# Nanobody changes against a Mycobacteroides TipAS domain protein

The target is a TipAS antibiotic-recognition domain-containing protein from Mycobacteroides, and the sequence shown may be just one domain of it.

Target sequence: MPKSNESPLLGEFFSKLSFSDFWCGTTKADWIRIKTESDRLLADLAAAKREGIEAGSQRANALAEAHRLGIETYYDCTAEMQVCLAQMYVADDRFRAYHDDAEPGLAQWLHDVVIASHDTAATT

The binder is a nanobody with three binding loops, CDR1 to CDR3. Each chain is numbered sequentially, without antibody-specific numbering.

Starting nanobody: QVQLVESGGGLVQAEGSLRLSCLVSGDTSSALLMGWYRQAPGKQREFVARIFDTGNIQYADSVRGRFTISKDNSKKTLYLQMGSLQPEDTAVYYCRLTTLSGYWGQGTQVTVSS

Predicted starting complex, target first:
């Protein structure tokens, strides 16, 4: 499913997303700039991963909201945009390396934290 | 239009095993993860296990080491192998496919007797 705005999901059950030139509302270059200019959260995320904070926990959900609010200084950060960014962090080598240089496996961990923050147990 | 159909629930003695299945139909292109939740009488629905779209797997502490989540892409089926079952595992078990809005199955009852 390659396209100008690559979908984060493939059309197959449990298929990995096919990633292309994701912009998530703007260019990857713009997202790189934003990350490097204002990523005050990176150290907190790395520390939380080292502490063993699990995706879906109250602490992890608070970090996911902090991540969303950080993006909001630049753009309206919908759930769709935040999920798109998380998927980009694991699929794009530069974003993966940026996070993983701070803490091994951080890109994957942050992706899981963001995704799990949208996975609610609540029902009526 | 995603539909999730659970099966494999039933009555089992303590220390017994069950395997739950969740057959998925429809367009899953927006799926972020799939997982299992459960709800015991008088309790909130709680997370049990999930597989992220990256393949990573997570378990609730209460089931780690006893339950195994897996998937079979060719059969479009998510599984939960439950071992060493205890009475506190008694619940309705729900399959969930998580998108931004999410889909739930109807649930399958698991009852563990002493």

The site spans helical target residues from Ala79 to Gln87 and Gln108 to His118, plus loops at Glu54 to Gly56 and Asp119 to Thr123. All structures and binding effects here are computed, and only experiments could confirm them. Each round changes the nanobody and compares it with the working design, the best so far.

## Round 1. What do p.Leu32Ile and p.Gly55Thr do together?

Prediction: Computed binding goes down sharply, and the pair is dropped. In CDR1, Leu32 rests against target Val83 and Ile115, while Gly55 in CDR2 has no lasting contact. The variant cannot be placed reliably. Altered packing or lost glycine flexibility could be responsible.

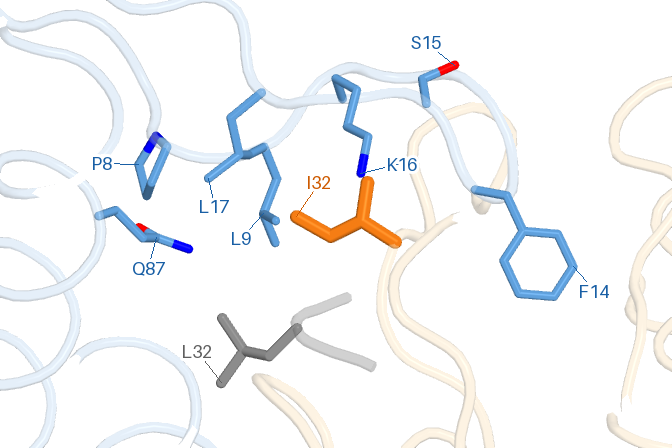
The p.Leu32Ile change overlaid on the earlier pose near target Phe14, Leu17 and Gln87, with the old side chain gray, the new one orange and target residues blue. Only one of the repeated predictions is pictured each time, with dashes for its possible hydrogen bonds; some don't hold up in repeat predictions, and the text doesn't count them.

## Round 2. How does p.Gln58Asn affect binding?

Prediction: It is expected to hurt greatly and is not kept. Gln58 in CDR2 hydrogen-bonds to the backbone of target Ala55, whereas the variant has no dependable pose. Asparagine offers the same amide on a chain one carbon shorter, so reach probably matters.

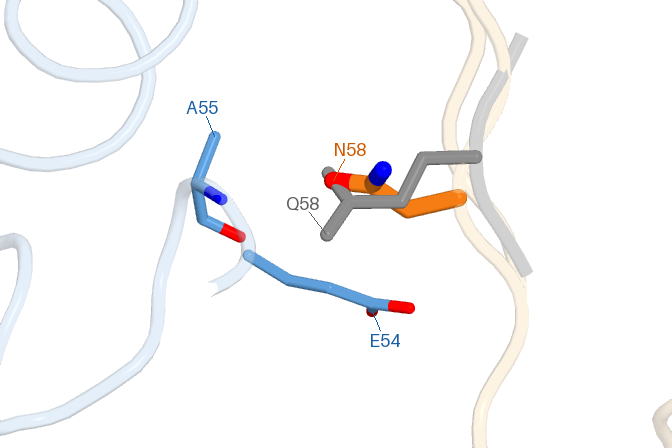
The p.Gln58Asn change beside target Glu54 and Ala55.

## Round 3. What follows from p.Thr98Leu?

Prediction: It is predicted to boost binding and enters the working design. This CDR3 position gives up its hydrogen bond to target Asp119 but still lies against that residue. The pose shifts: the binder's Leu100 gains target Val83, and its Tyr37 moves from target Ala121 to Ala122. A better overall fit may outweigh the lost bond.

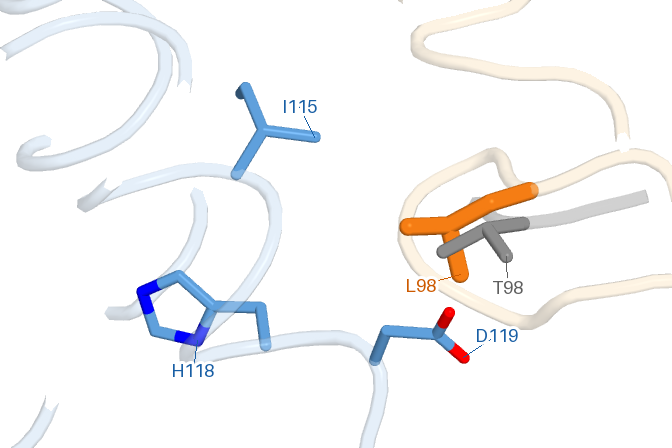
The p.Thr98Leu change with target Ile115, His118 and Asp119.

## Round 4. What is the effect of p.Leu100Arg?

Prediction: Computed binding goes down, so leucine stays. Leu100 in CDR3 covers target Ala79, Glu80 and Val83. Arginine forms a salt bridge with Glu80 but leaves the other two, and the binder's Trp104 loses target Ala121. The charge pair apparently cannot repay the lost nonpolar contact.

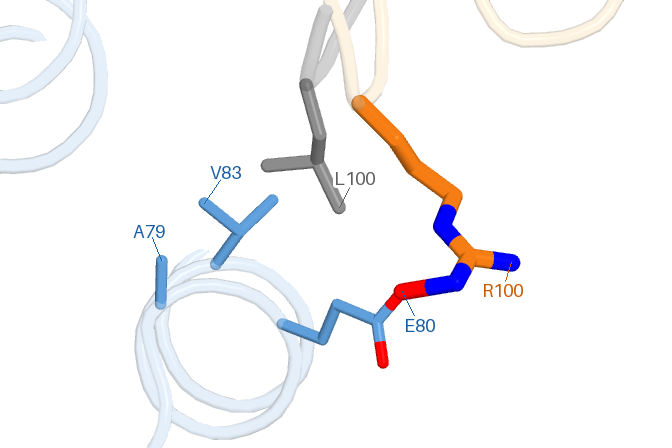
The p.Leu100Arg change with target Ala79, Glu80 and Val83.

## Round 5. How does p.Arg96His fare?

Prediction: It is expected to hurt badly and is set aside. Arg96 in CDR3 forms a salt bridge with target Asp119. Histidine is shorter and mostly uncharged at neutral pH, which may explain why no convincing complex emerges.

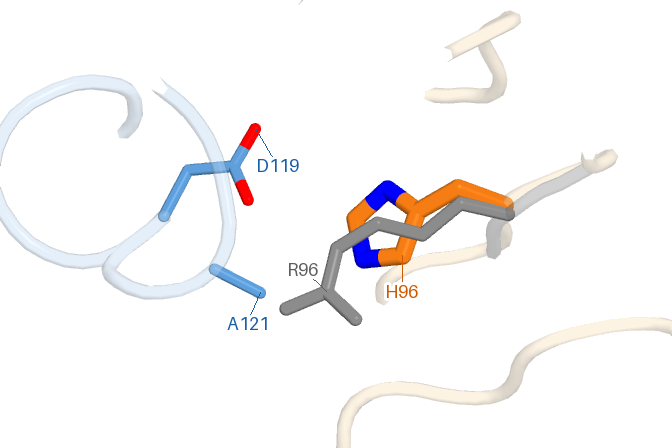
The p.Arg96His change overlaid on the earlier pose, with target Asp119 and Ala121.

## Round 6. What happens with p.Phe52Ser?

Prediction: It is predicted to diminish binding greatly, so phenylalanine remains. The Phe52 ring in CDR2 lies across target Asp112, Ile115 and Ala116. Small, polar serine probably cannot cover this helical surface, and the variant's placement is uncertain.

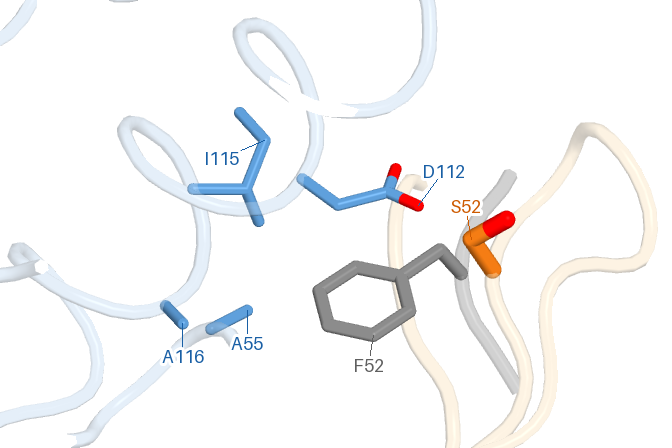
The p.Phe52Ser change overlaid on the earlier pose, with target Asp112, Ile115 and Ala116.

## Round 7. What does p.Leu98Ile do?

Prediction: Computed binding falls steeply, and Leu98 stays. Isoleucine only grazes target Asp119, where leucine sits snugly. The binder's Leu100 also loses target Ala79, although Leu32, Leu33 and Tyr37 gain contacts. Isoleucine branches closer to the backbone, suggesting that shape matters here beyond hydrophobicity.

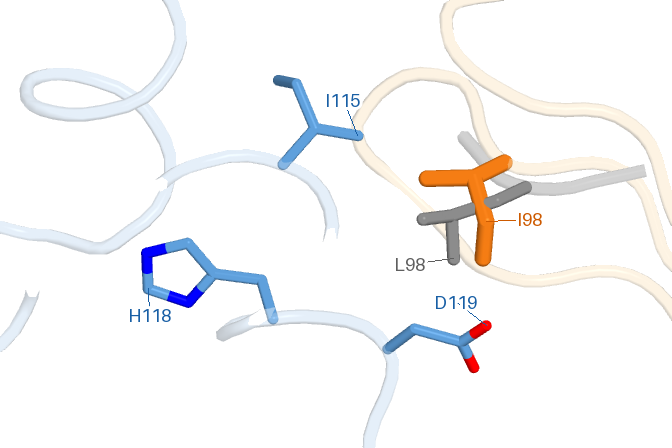
The p.Leu98Ile change with target Ile115, His118 and Asp119.

## Round 8. How do p.Arg50Gln and p.Phe52Tyr fare together?

Prediction: The pair is expected to hurt severely and is discarded. In CDR2, glutamine removes the charge behind Arg50's salt bridge with target Asp119, while tyrosine adds a hydroxyl to the ring facing target Ile115. No reliable pose results, and either change could be the cause.

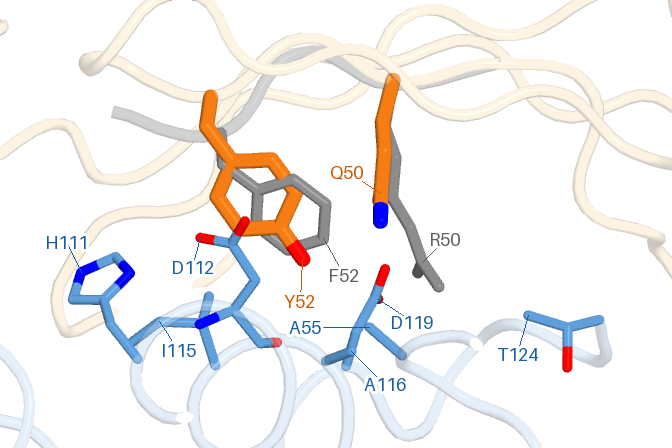
The p.Arg50Gln and p.Phe52Tyr changes overlaid on the earlier pose, with target Asp112, Ile115, Ala116 and Asp119.

## Round 9. What comes of p.Gln58Asn with p.Leu100Phe?

Prediction: Together they are predicted to diminish binding greatly, and neither is kept. Gln58 now hydrogen-bonds to target Glu54 and the Ala55 backbone, which asparagine hardly reaches. Phe100 retains target Glu80 and Val83 but loses Ala79, and the pose moves. Since Asn58 alone has a large predicted cost, this says little about phenylalanine.

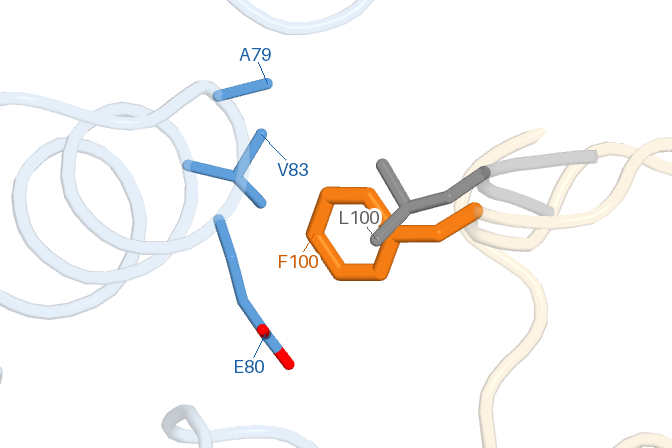
The p.Leu100Phe change with target Ala79, Glu80 and Val83.

## Round 10. What do p.Asp53Glu and p.Arg96Lys do together?

Prediction: Computed binding goes up, and both join the working design. In CDR2, Asp53 hydrogen-bonds to target His111, while the longer Glu53 bonds to and nestles against both His111 and Gln87. Lys96 preserves the salt bridge with target Asp119 and adds a hydrogen bond to the Thr120 backbone. Both gain contacts, so the credit cannot be divided.

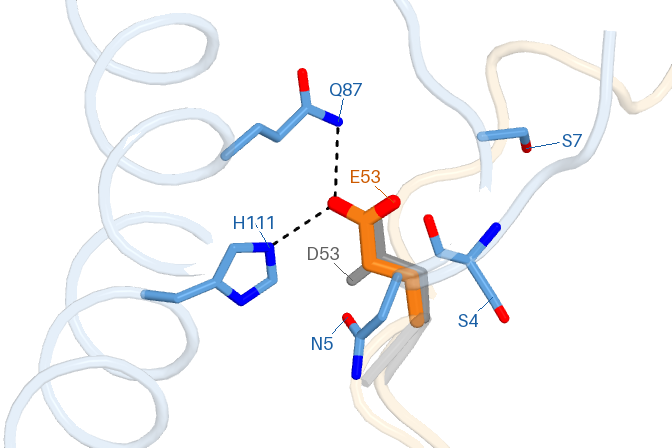
The p.Asp53Glu change, with the old binder overlaid on the new pose near target Gln87 and His111.

## Round 11. What is the effect of p.Thr28Pro with p.Thr54Ser?

Prediction: The pair is expected to hurt and is left out. At position 28 in CDR1, neither residue holds a steady contact. In CDR2, Ser54 keeps threonine's hydrogen bond to target Asp112 and its contact with Gln108, but stops packing against His111 and Asp112. The missing methyl group may matter, though proline could also constrain CDR1.

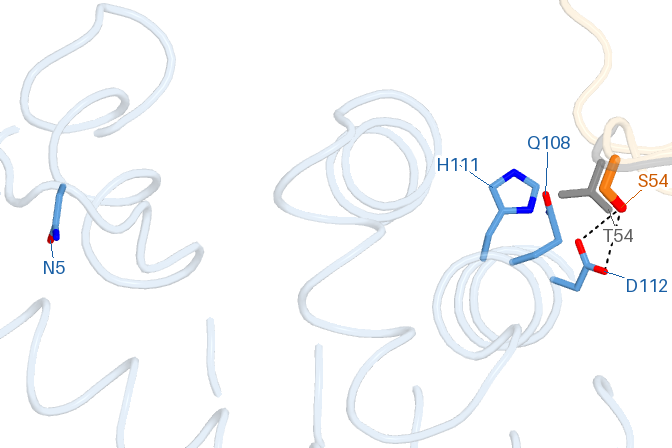
The p.Thr54Ser change with target Gln108, His111 and Asp112.

## Round 12. What happens with p.Leu33Met and p.Arg50Met?

Prediction: Computed binding drops sharply, so neither is adopted. Leu33 in CDR1 touches target Ile115 and Asp119, and Arg50 pairs its charge with Asp119. The variant has no trustworthy pose. Losing that charge is a plausible cause, as in round 8, but neither round isolates it.

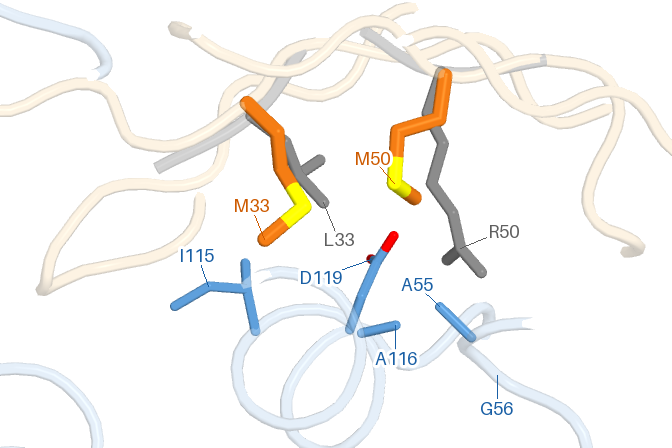
The p.Leu33Met and p.Arg50Met changes overlaid on the earlier pose, with target Ile115, Ala116 and Asp119.

## Round 13. How do p.Thr54Ala and p.Asn56Asp affect binding?

Prediction: They are expected to hurt greatly and are dropped. Both CDR2 positions lose their hydrogen bonds to target Asp112. Ala54 merely brushes target Gln108, and Asp56 brings a negative charge up against Asp112. The pose shifts, and the binder's Glu53 loses its bonds to target Gln87 and His111. Repulsion and lost packing may both contribute.

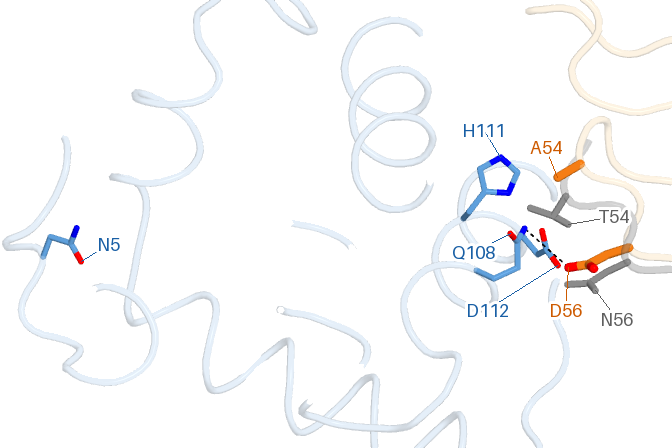
The p.Thr54Ala and p.Asn56Asp changes with target Gln108, His111 and Asp112.

## Round 14. What follows from p.Asn56Ser?

Prediction: Computed binding is essentially unchanged, and the working design keeps Asn56. Serine maintains the hydrogen bond to target Asp112 and adds one to Gln108, without evident benefit. Either neutral hydrogen-bond donor seems to suit this spot.

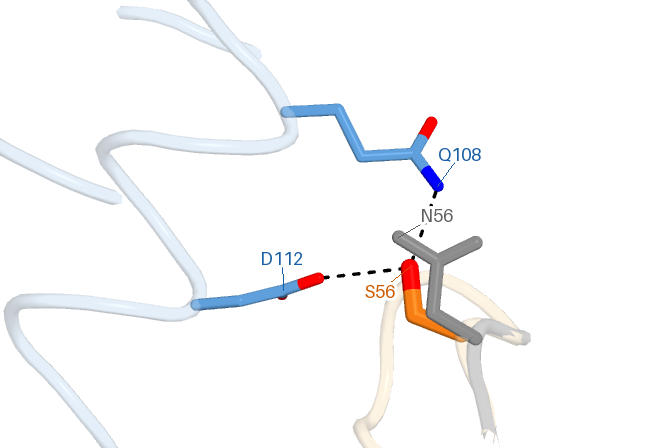
The p.Asn56Ser change with target Gln108 and Asp112.

## Round 15. How does p.Phe52Val fare?

Prediction: It is predicted to diminish binding markedly and is not kept. Valine scarcely meets target Asp112 and Ile115 and loses Ala116, all of which phenylalanine covers. Taken with round 6, this suggests that the position needs a broad side chain, and being nonpolar is not enough.

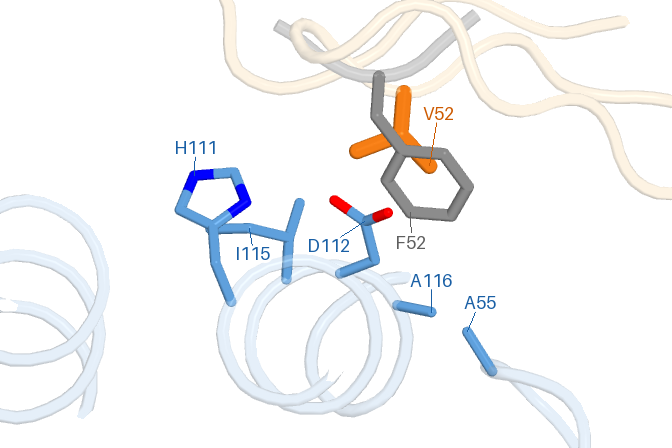
The p.Phe52Val change with target Asp112, Ile115 and Ala116.

## Round 16. What does p.Leu33Tyr do?

Prediction: Computed binding goes down steeply, so Leu33 stays. Tyrosine still touches target Ile115 and Asp119 and even hydrogen-bonds to Asp119. However, CDR2 contacts rearrange: the binder's Phe52 trades target Ala116 for His111, while its Glu53 and Thr54 stop packing against His111. The bulkier ring may unsettle that neighboring loop.

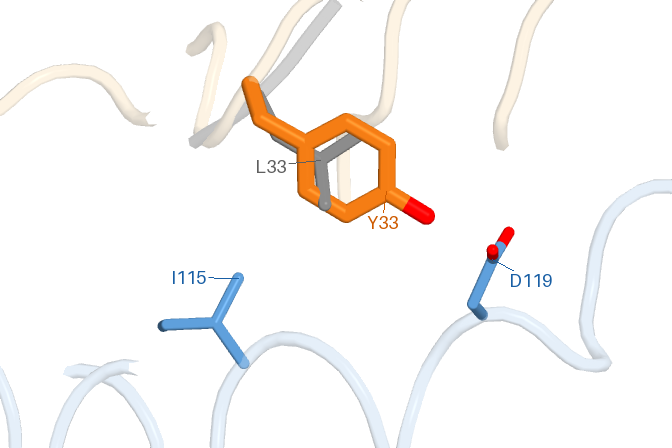
The p.Leu33Tyr change with target Ile115 and Asp119.

## Round 17. What is the effect of p.Leu100Val?

Prediction: It is expected to make little difference, and leucine is retained. Leu100 now rests on target Glu80 and Val83, while valine, in a shifted pose, meets Ala79 and Glu80. This patch appears to accept either aliphatic side chain.

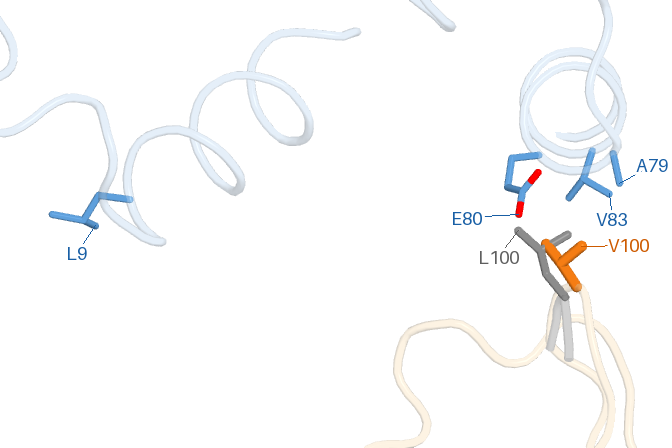
The p.Leu100Val change with target Ala79, Glu80 and Val83.

## Round 18. What comes of p.Glu53Leu with p.Lys96Arg?

Prediction: The pair is expected to hurt badly and is discarded. Leu53 cannot make glutamate's hydrogen bonds to target Gln87 and His111, and it lies against target Phe13 in a shifted pose. Arg96 keeps lysine's links to target Asp119 and Thr120. That points toward position 53, though the change is not tested alone.

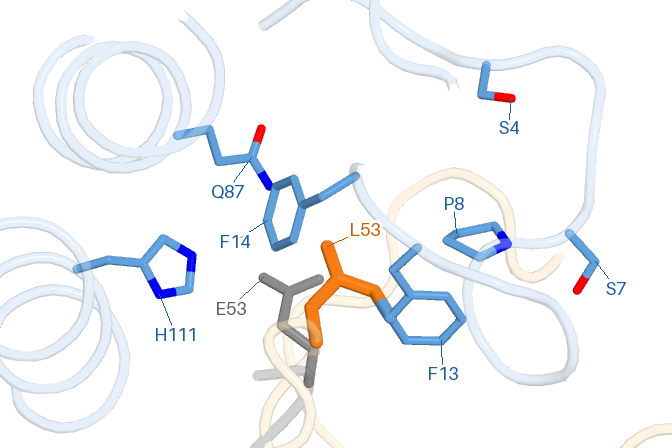
The p.Glu53Leu change with target Phe13, Gln87 and His111.

## Round 19. What happens with p.Lys96Asn?

Prediction: It is predicted to diminish binding greatly, so lysine remains. Short, neutral asparagine cannot reproduce the salt bridge to target Asp119, and the complex cannot be modelled with confidence. As with histidine, the likely problem is lost charge and reach.

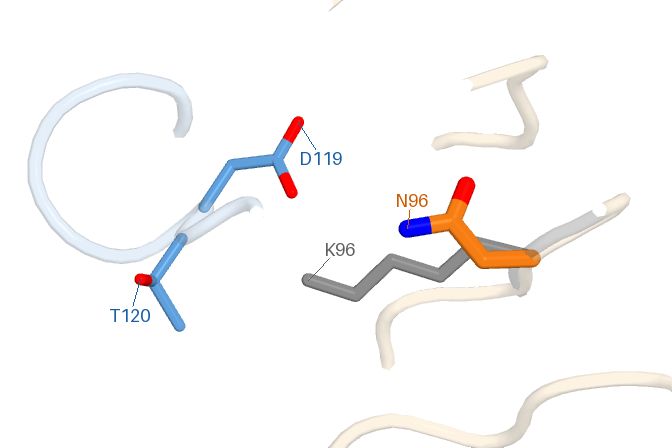
The p.Lys96Asn change overlaid on the earlier pose, with target Asp119 and Thr120.

## The final design

The best design comes from round 10 and carries p.Asp53Glu, p.Arg96Lys and p.Thr98Leu. Its interface is modelled with confidence, and its computed binding is far above that of the start.

Final nanobody: QVQLVESGGGLVQAEGSLRLSCLVSGDTSSALLMGWYRQAPGKQREFVARIFETGNIQYADSVRGRFTISKDNSKKTLYLQMGSLQPEDTAVYYCKLLTLSGYWGQGTQVTVSS

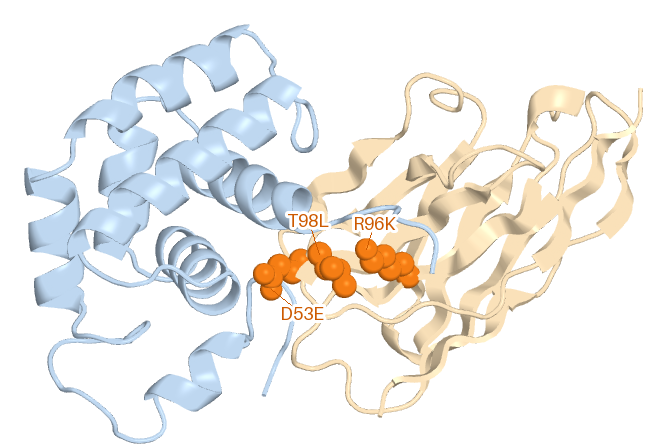
The whole final complex, with the target pale blue, the binder pale orange and the side chains that differ from the start as orange spheres.

## What does this target want from a binder?

Around target Asp119, the predictions favor a long, positive side chain at binder position 96 and leucines at 33 and 98. Arg50 probably belongs there too, though it is only changed in pairs.

Along the target helix from Gln108 to Ala116, they favor the broad ring of Phe52, Thr54 and a neutral donor such as asparagine or serine at 56. Glu53, introduced alongside Lys96, reaches target Gln87 and His111. At the edges, they favor the reach of Gln58 toward target Ala55, and leucine or valine at 100.

The predictions argue against shrinking positions 52 or 58, removing the charge at 96, or using isoleucine at 98 or tyrosine at 33. Less certainly, they disfavor a negative charge beside target Asp112. An added hydrogen bond or salt bridge is not expected to help when it costs packing nearby.